Designing a minibinder against antibiotic biosynthesis monooxygenase

The target is antibiotic biosynthesis monooxygenase, with this sequence: MAKVGLFVRLEAKPGKEQAVADFLRGGLALVEQEPETTTWYGIQLGPSTFGIFDTFPDEAGRKAHLGGKVAEALFAHAPDLLAAEPTIEMVDVLASKGA

The starting binder is: DIEDEVILLSSLFRVFVRIAFKKAKDRERLRRVIRYNARFFVRKIRRFLRKVRRSNDDDDDDVVEEAVEFLERFLRLLRRFLRAIRRR

Structure prediction before any mutation:
């Protein structure tokens, strides 16, 4: 069954790398309250480059997450944490294991 | 693809509204956060509208036309809002 997802990239300001990592770790508590979010990964791609990959059973679930508390927290903290605006890509999940 | 972008921008607009109306004791920080997010939307909407105009491919998609009109009105509101909070 095809699923949909989001791929987000976050570039930390110099000196804010740990703060971004901590933000992502804290994001899990918010996501645990979202039944629409099937999987959610806070990830690190390099010393200052972070991301989020998450999946939803359908477009309605993805839309609900986009307007939810994780996005609110991200954009409320972005000017203090991020060197550039977040990039957000809406993706189709072609294959998955575990969820 | 264009409909996906409209959905993304509209969903994030609701987030922006919640941020903008938060009660905050540090009003100067809240103003900076609001300015950052408003600028994000101005850039995103302008980039999107340029893409739609350049496609020049069809005007028989009523959904796309309505979305463009909505986003143009939203862009004007954001620019007025940014002018208002620039004054200190």
């Amino acid at each position: 069954m095809a699923k949909v997802g989001l791929f987000v990239r976050l570039e930390a300001k110099p000196g804010k790398e740990q703060a971004v990592a901590d933000f992502l770790r804290g994001g899990l508590a918010l996501v645990e309250q979202e039944p629409e979010t099937t999987t959610w990964y806070g990830i690190q791609l390099g010393p200052s480059t972070f991301g989020i990959f998450d999946t939803f059973p359908d477009e309605a679930g993805r839309k609900a997450h986009l307007g939810g508390k994780v996005a609110e927290a991200l954009f409320a903290h972005a000017p203090d944490l991020l060197a550039a605006e977040p990039t957000i890509e809406m993706v189709d999940v072609l294959a998955s294991k575990g969820a | 693809d264009i409909e996906d972008e409209v959905i993304l921008l509209s969903s994030l607009f609701r987030v922006f509204v919640r941020i903008a109306f938060k009660k905050a004791k540090d009003r100067e920080r809240l103003r900076r956060v609001i300015r950052y997010n408003a600028r994000f939307f101005v850039r995103k909407i302008r980039r999107f509208l340029r893409k739609v105009r350049r496609s020049n491919d069809d005007d028989d998609d009523d959904v796309v036309e309505e979305a463009v009109e909505f986003l143009e009105r939203f862009l004007r509101l954001l620019r007025r809002f940014l002018r208002a909070i620039r004054r200190r």

Every structure and effect on binding described here comes from computation, not experiment.

The first candidate carries E5D, V33I and Y36F. Binder E5 has no steady contact, V33 rests on target A76 and P79, and Y36 on A78 and P79. Predicted affinity is about maintained, so the starting design stays. D5 grazes target M90, I33 keeps the valine's partners, and F36 additionally reaches L82, A84 and E85, without a net benefit.

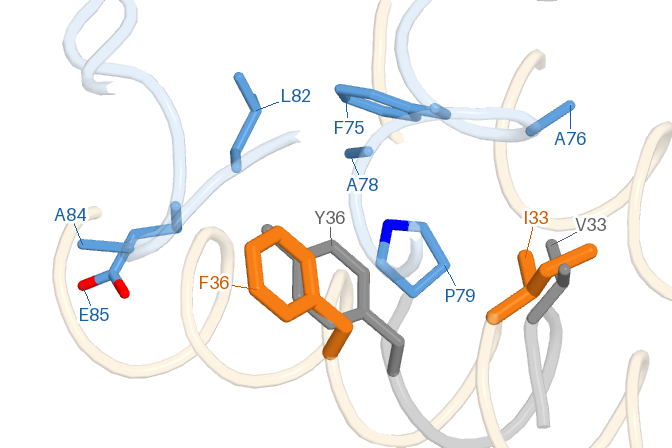
Y36F and V33I near target A76, A78, P79 and L82, with old side chains gray, new ones orange and target residues blue. Here and below, any dashes link polar atoms that lie close in one sampled model; the text goes by what most predictions agree on, which may be fewer bonds.

Next come R18K, N37D and F40Q. Binder R18 hydrogen-bonds to the backbone of target G67 and G68 and forms a salt bridge with E72. N37 hydrogen-bonds to the F75 backbone, and F40 lies against F75 and E85. The set greatly weakens predicted affinity, and no reliable complex emerges. Lysine may not reproduce arginine's spread of hydrogen bonds, while the other mutations make the surface facing F75 more polar.

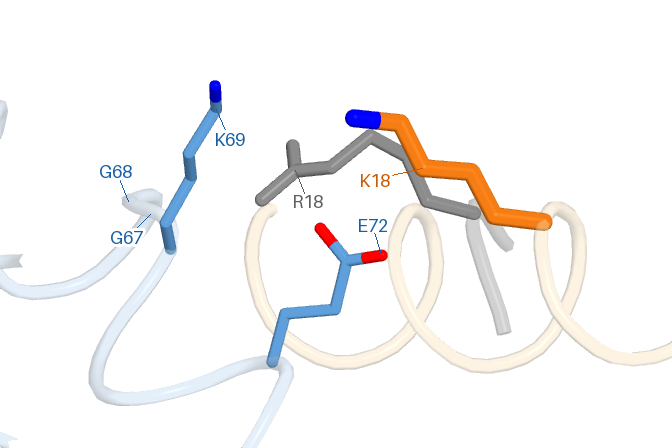
R18K, overlaid on the earlier pose, near target G67, G68 and E72.

L8V, S11D and K22S alter binder L8 and S11, which both touch target L66, and K22, which pairs with E72. Put simply, this binder is expected to stick far less tightly. Its placement is uncertain, but a charge beside nonpolar L66 and a lost salt bridge are plausible costs.

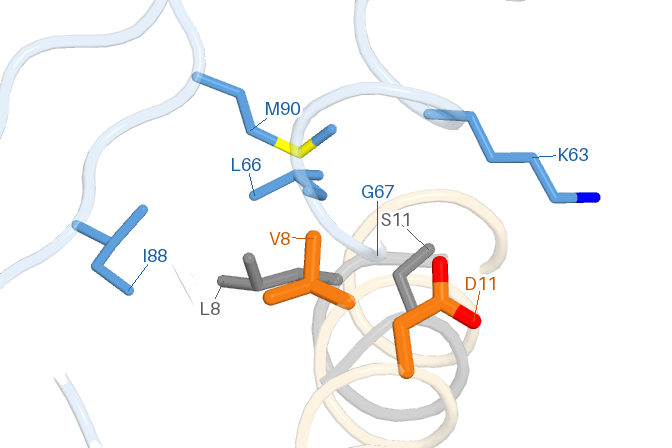
L8V and S11D, overlaid on the earlier pose, near target K63, L66 and I88.

Another candidate combines L8A, Y36F and F48M. Binder L8 contacts target L66 and I88, Y36 contacts A78 and P79, and F48 has no steady partner. Against the starting design, it is predicted to be a better binder, and it becomes the best design so far. A8 touches target M90, binder L12 picks up L66, and F36 again extends to L82, A84 and E85. M48 stays off the interface. Losing the tyrosine hydroxyl may suit this largely nonpolar patch, but Y36F brought no gain in the first candidate, so it cannot take the credit alone.

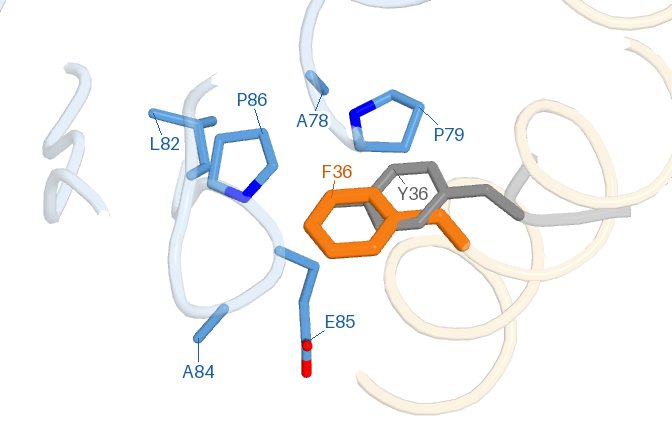
Y36F near target A78, P79, L82, A84 and E85.

On this new base come L12R, R14V and F16I. Binder L12 sits on target L66 and F75, F16 also meets F75, and R14 has no steady contact. Modelled binding is much weaker, with no dependable pose. Arginine at 12 would push a charge between hydrophobic side chains, a likely contributor.

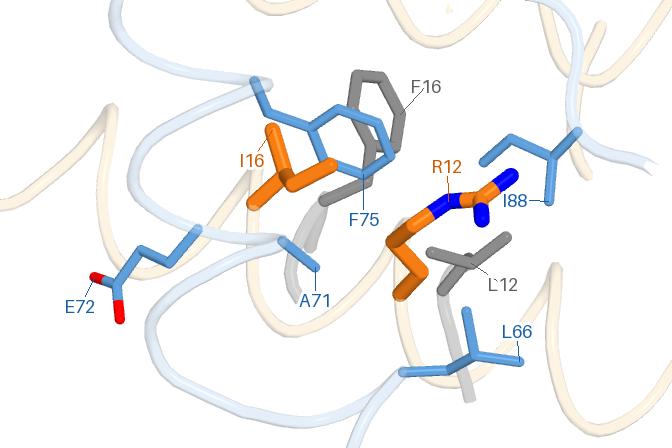
L12R and F16I, overlaid on the earlier pose, near target L66 and F75.

D4E, V33F and R43H change binder D4, close to the like-charged target E59, V33, on P79, and R43, paired with E85. Computed affinity worsens. E4 gains a salt bridge to target R62 but remains near E59, F33 shifts to F75, and H43 loses steady contact. The new charge pair apparently cannot offset the losses at P79 and E85.

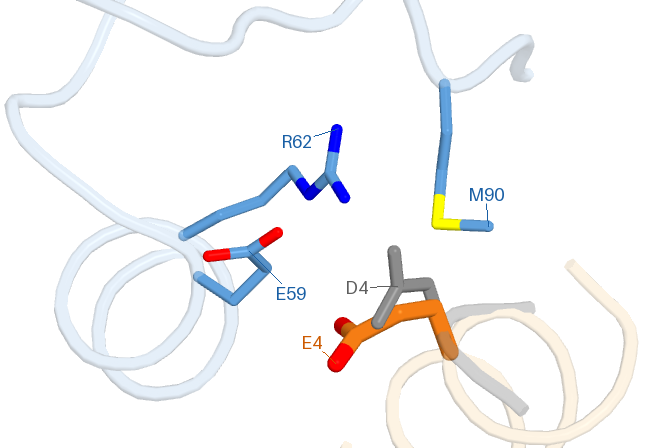
D4E near target E59, R62 and M90.

The next mutations are D4N, V15T and N37M. Binder D4 faces target E59, V15 covers G67, A71, E72 and F75, and N37 touches F75 and bonds to its backbone. They leave predicted affinity roughly as is, and are not adopted. N4 hydrogen-bonds to E59, and M37 lies on F75 without the backbone bond. T15 bonds to the L66 backbone but gives up G67 and F75, so gains and losses may cancel.

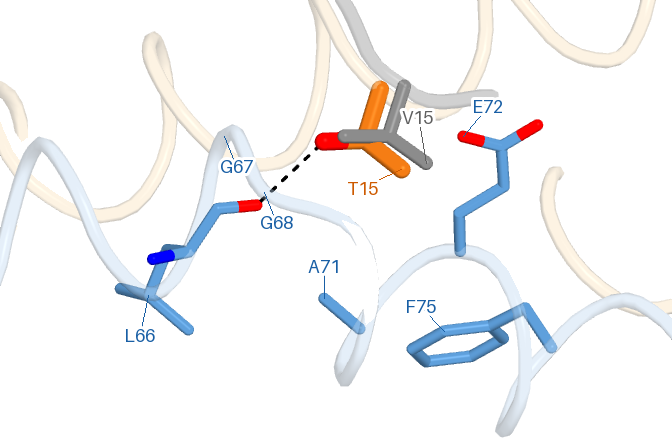
V15T near target L66, G67, A71, E72 and F75.

L12T, R29E and R39K replace binder L12, on target L66 and F75, and two arginines: R29 pairs with D80 and bonds to the A76 backbone, while R39 pairs with E85. The binder is expected to hold far less tightly, and the model cannot place it with confidence. Threonine offers less hydrophobic surface, and E29 would probably be repelled by D80.

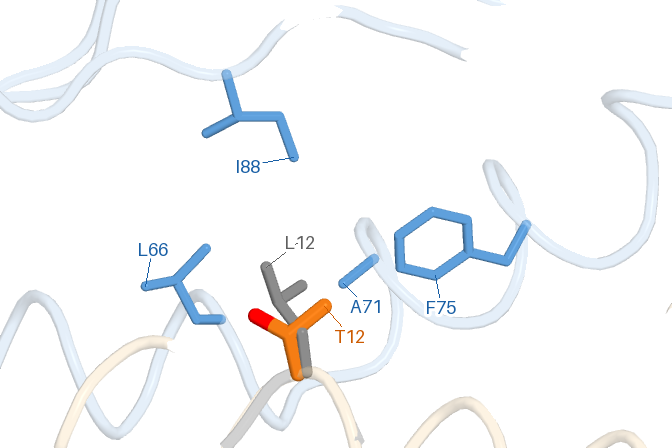
L12T near target L66, A71, F75 and I88.

V15I, R18H and F40Y act on binder V15, over the target's G67 to F75 stretch, R18, which holds G67 and E72, and F40, against E85, P86 and I88. The prediction is a much poorer binder than the best design so far. H18 only brushes E72, I15 loses A71 and Y40 loses P86. The binder's R39 salt bridge and its K44 bond to the target I88 backbone also disappear. Histidine, shorter and mostly uncharged, seems ill suited to arginine's job here.

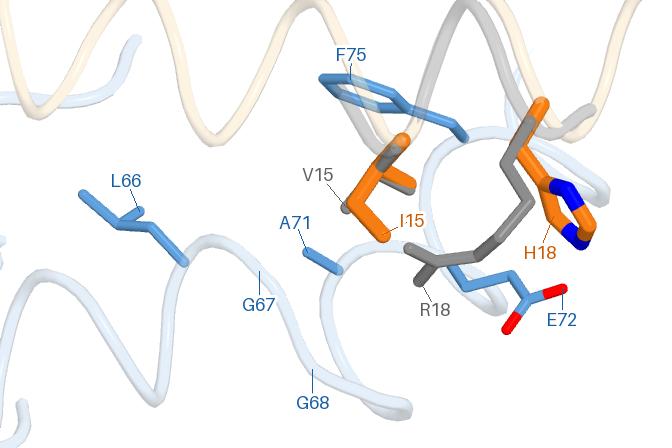
V15I and R18H near target G67, A71, E72 and F75.

With E5M, K22H and N37L, the residues replaced are binder E5, on target M90, K22, paired with E72, and N37, on F75. Predicted binding is far weaker and the pose is unresolved. Giving up the lysine's charge may matter, and branched leucine may fit beside F75 less well than asparagine or methionine.

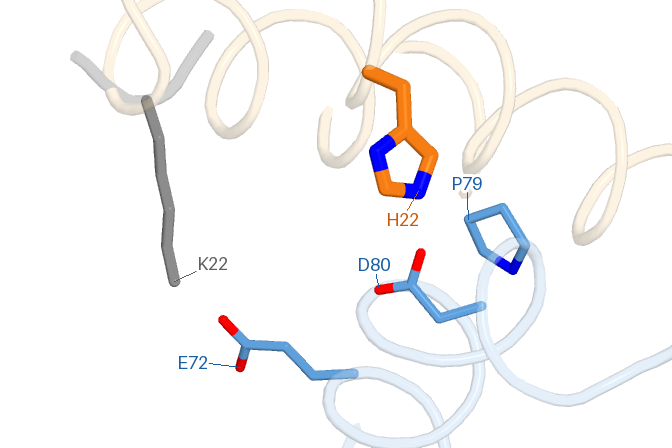
K22H, overlaid on the earlier pose, near target E72.

D4N and N37M are then tried with R29H. Binder D4 sits by target E59, N37 by F75, and R29 engages A76 and D80. Predicted affinity improves, making this the best design so far. N4 replaces likely repulsion from E59 with a hydrogen bond, and M37 rests on F75. H29 keeps the A76 backbone bond without the D80 salt bridge, though binder R32 pairs with D80 in this design. F75 gains binder F36 as a partner while losing L12, V15 and F16. Since D4N and N37M were neutral alongside V15T, either R29H helps or V15T masked their benefit.

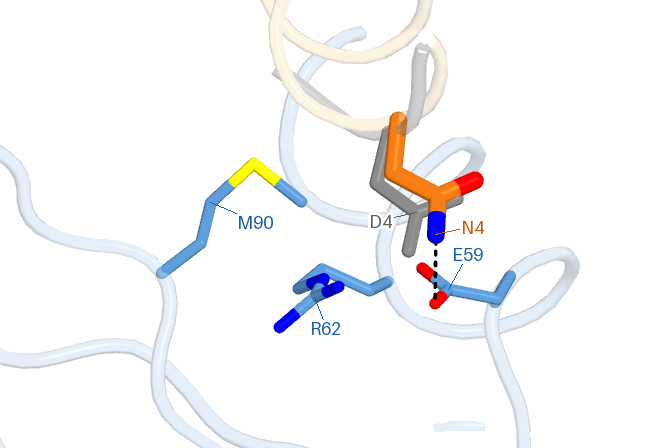
D4N near target E59, R62 and M90.

From that design, R32E, F36M and M37R alter binder R32, paired with target D80, F36, spread from F75 to P86, and M37, on F75. They sharply weaken computed affinity and yield no trustworthy pose. Each has a plausible cost: an acid facing D80, the loss of a broad aromatic ring, and a charge against F75.

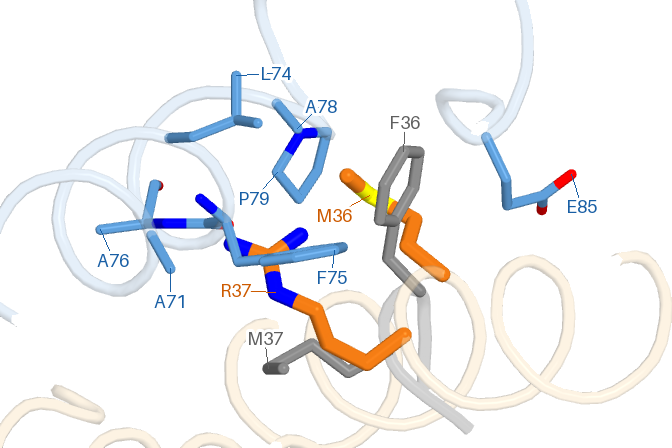
F36M and M37R, overlaid on the earlier pose, near target F75, A78, P79 and E85.

A8L, V33E and M37R change binder A8, touching target M90, V33, on A76 and P79, and M37, on F75. This binder is expected to stick much less tightly, and its position is undetermined. Leucine at 8 was accommodated in the starting design, so suspicion falls more on the charges introduced against nonpolar target residues.

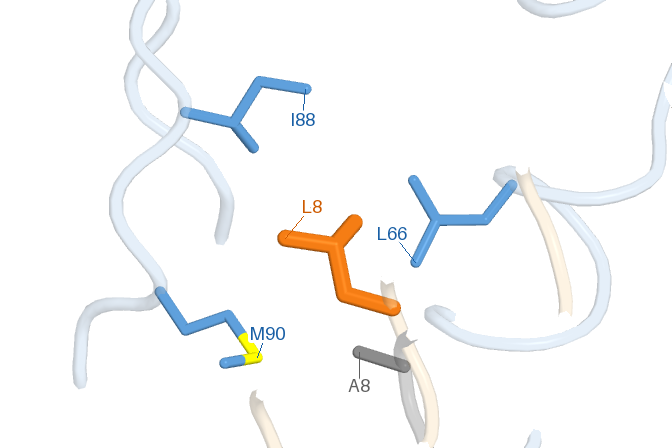
A8L near target L66, I88 and M90.

In N4D, S11V and V33I, binder N4 starts out bonded to target E59, S11 bonded to the K63 backbone, and V33 resting on A76 and P79. Against the best design so far, the candidate is predicted to be a poorer binder. D4 restores the like-charge pairing, V11 touches K63 and L66 without the hydrogen bond, and I33 loses steady contact. Binder H29 also releases A76. V33I appeared earlier in a neutral candidate, so the lost polar contacts may be the better explanation.

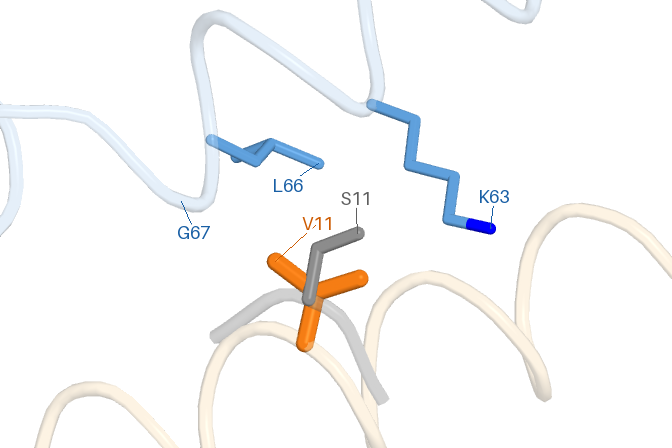
S11V near target K63, L66 and G67.

R18F, H29Y and F40A replace binder R18, which holds target G67 and E72, H29, bonded to A76, and F40, spanning F75, E85, P86 and I88. Modelled binding is far weaker, without a credible complex. Phenylalanine cannot make arginine's polar contacts, and alanine would probably leave a gap where the F40 ring was.

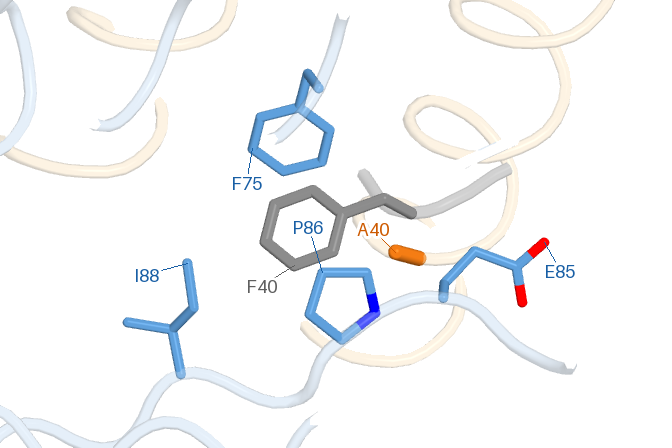
F40A, overlaid on the earlier pose, near target F75, E85, P86 and I88.

I7P, R18L and M37A affect binder I7, against target K63, R18, at G67 and E72, and M37, at F75. Predicted affinity worsens greatly, and no pose is well supported. Proline may distort the binder's first helix, leucine cannot pair with E72, and alanine would cover little of F75.

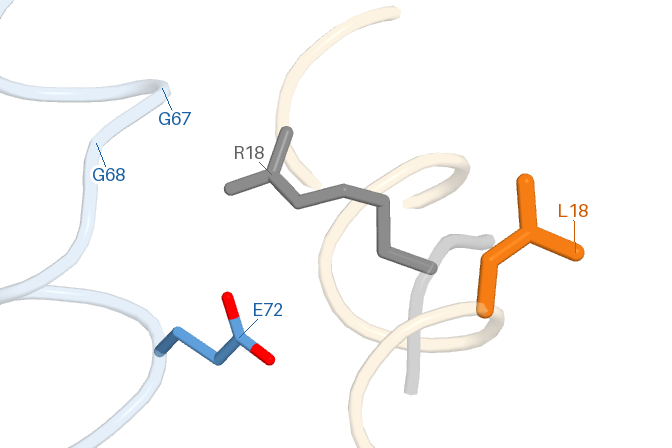
R18L, overlaid on the earlier pose, near target G67, G68 and E72.

S11R, R32Y and M37L change binder S11, tucked against target K63 and L66, R32, paired with D80, and M37, on F75. The set leaves predicted affinity much lower and the binding mode unclear. Arginine may be too bulky and too positive beside K63, and tyrosine forfeits the D80 salt bridge.

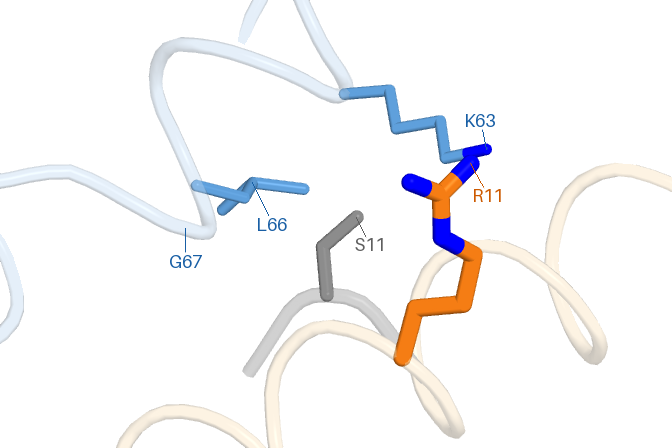
S11R, overlaid on the earlier pose, near target K63, L66 and G67.

The best design overall carries D4N, L8A, R29H, Y36F, N37M and F48M. It is predicted to bind far better than the starting design, with a confidently modelled interface. Its sequence is: DIENEVIALSSLFRVFVRIAFKKAKDREHLRRVIRFMARFFVRKIRRMLRKVRRSNDDDDDDVVEEAVEFLERFLRLLRRFLRAIRRR

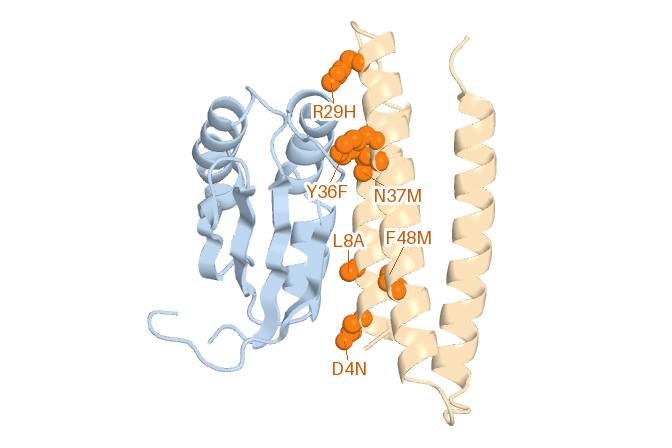
The final complex, with the target pale blue, the binder pale orange and side chains that differ from the start as orange spheres.

The predictions favor two binder helices that meet the target with a hydrophobic center and polar edges, though mutations always came in groups and each preference is an inference. At the center, they favor phenylalanine at binder positions 36 and 40 to cover target F75, P79, P86 and I88, with M37 also on F75. Compact nonpolar residues complete it: A8 on target M90, L12 on L66 and I88, V15 on G67 and A71, and V33 on A76 and P79.

At the edges, the predictions favor positive binder residues facing target acids: R18 and K22 at E72, R32 at D80, and R43 at E85. Every candidate that replaced R18 fared far worse. Neutral hydrogen-bonding side chains suit binder position 4 beside target E59, and positions 11 and 29 against the K63 and A76 backbones. The predictions argue against charges at binder positions 12, 33 and 37, acids facing target E59 or D80, bulk or charge at 11, loss of the rings at 36 and 40, and proline within the first helix.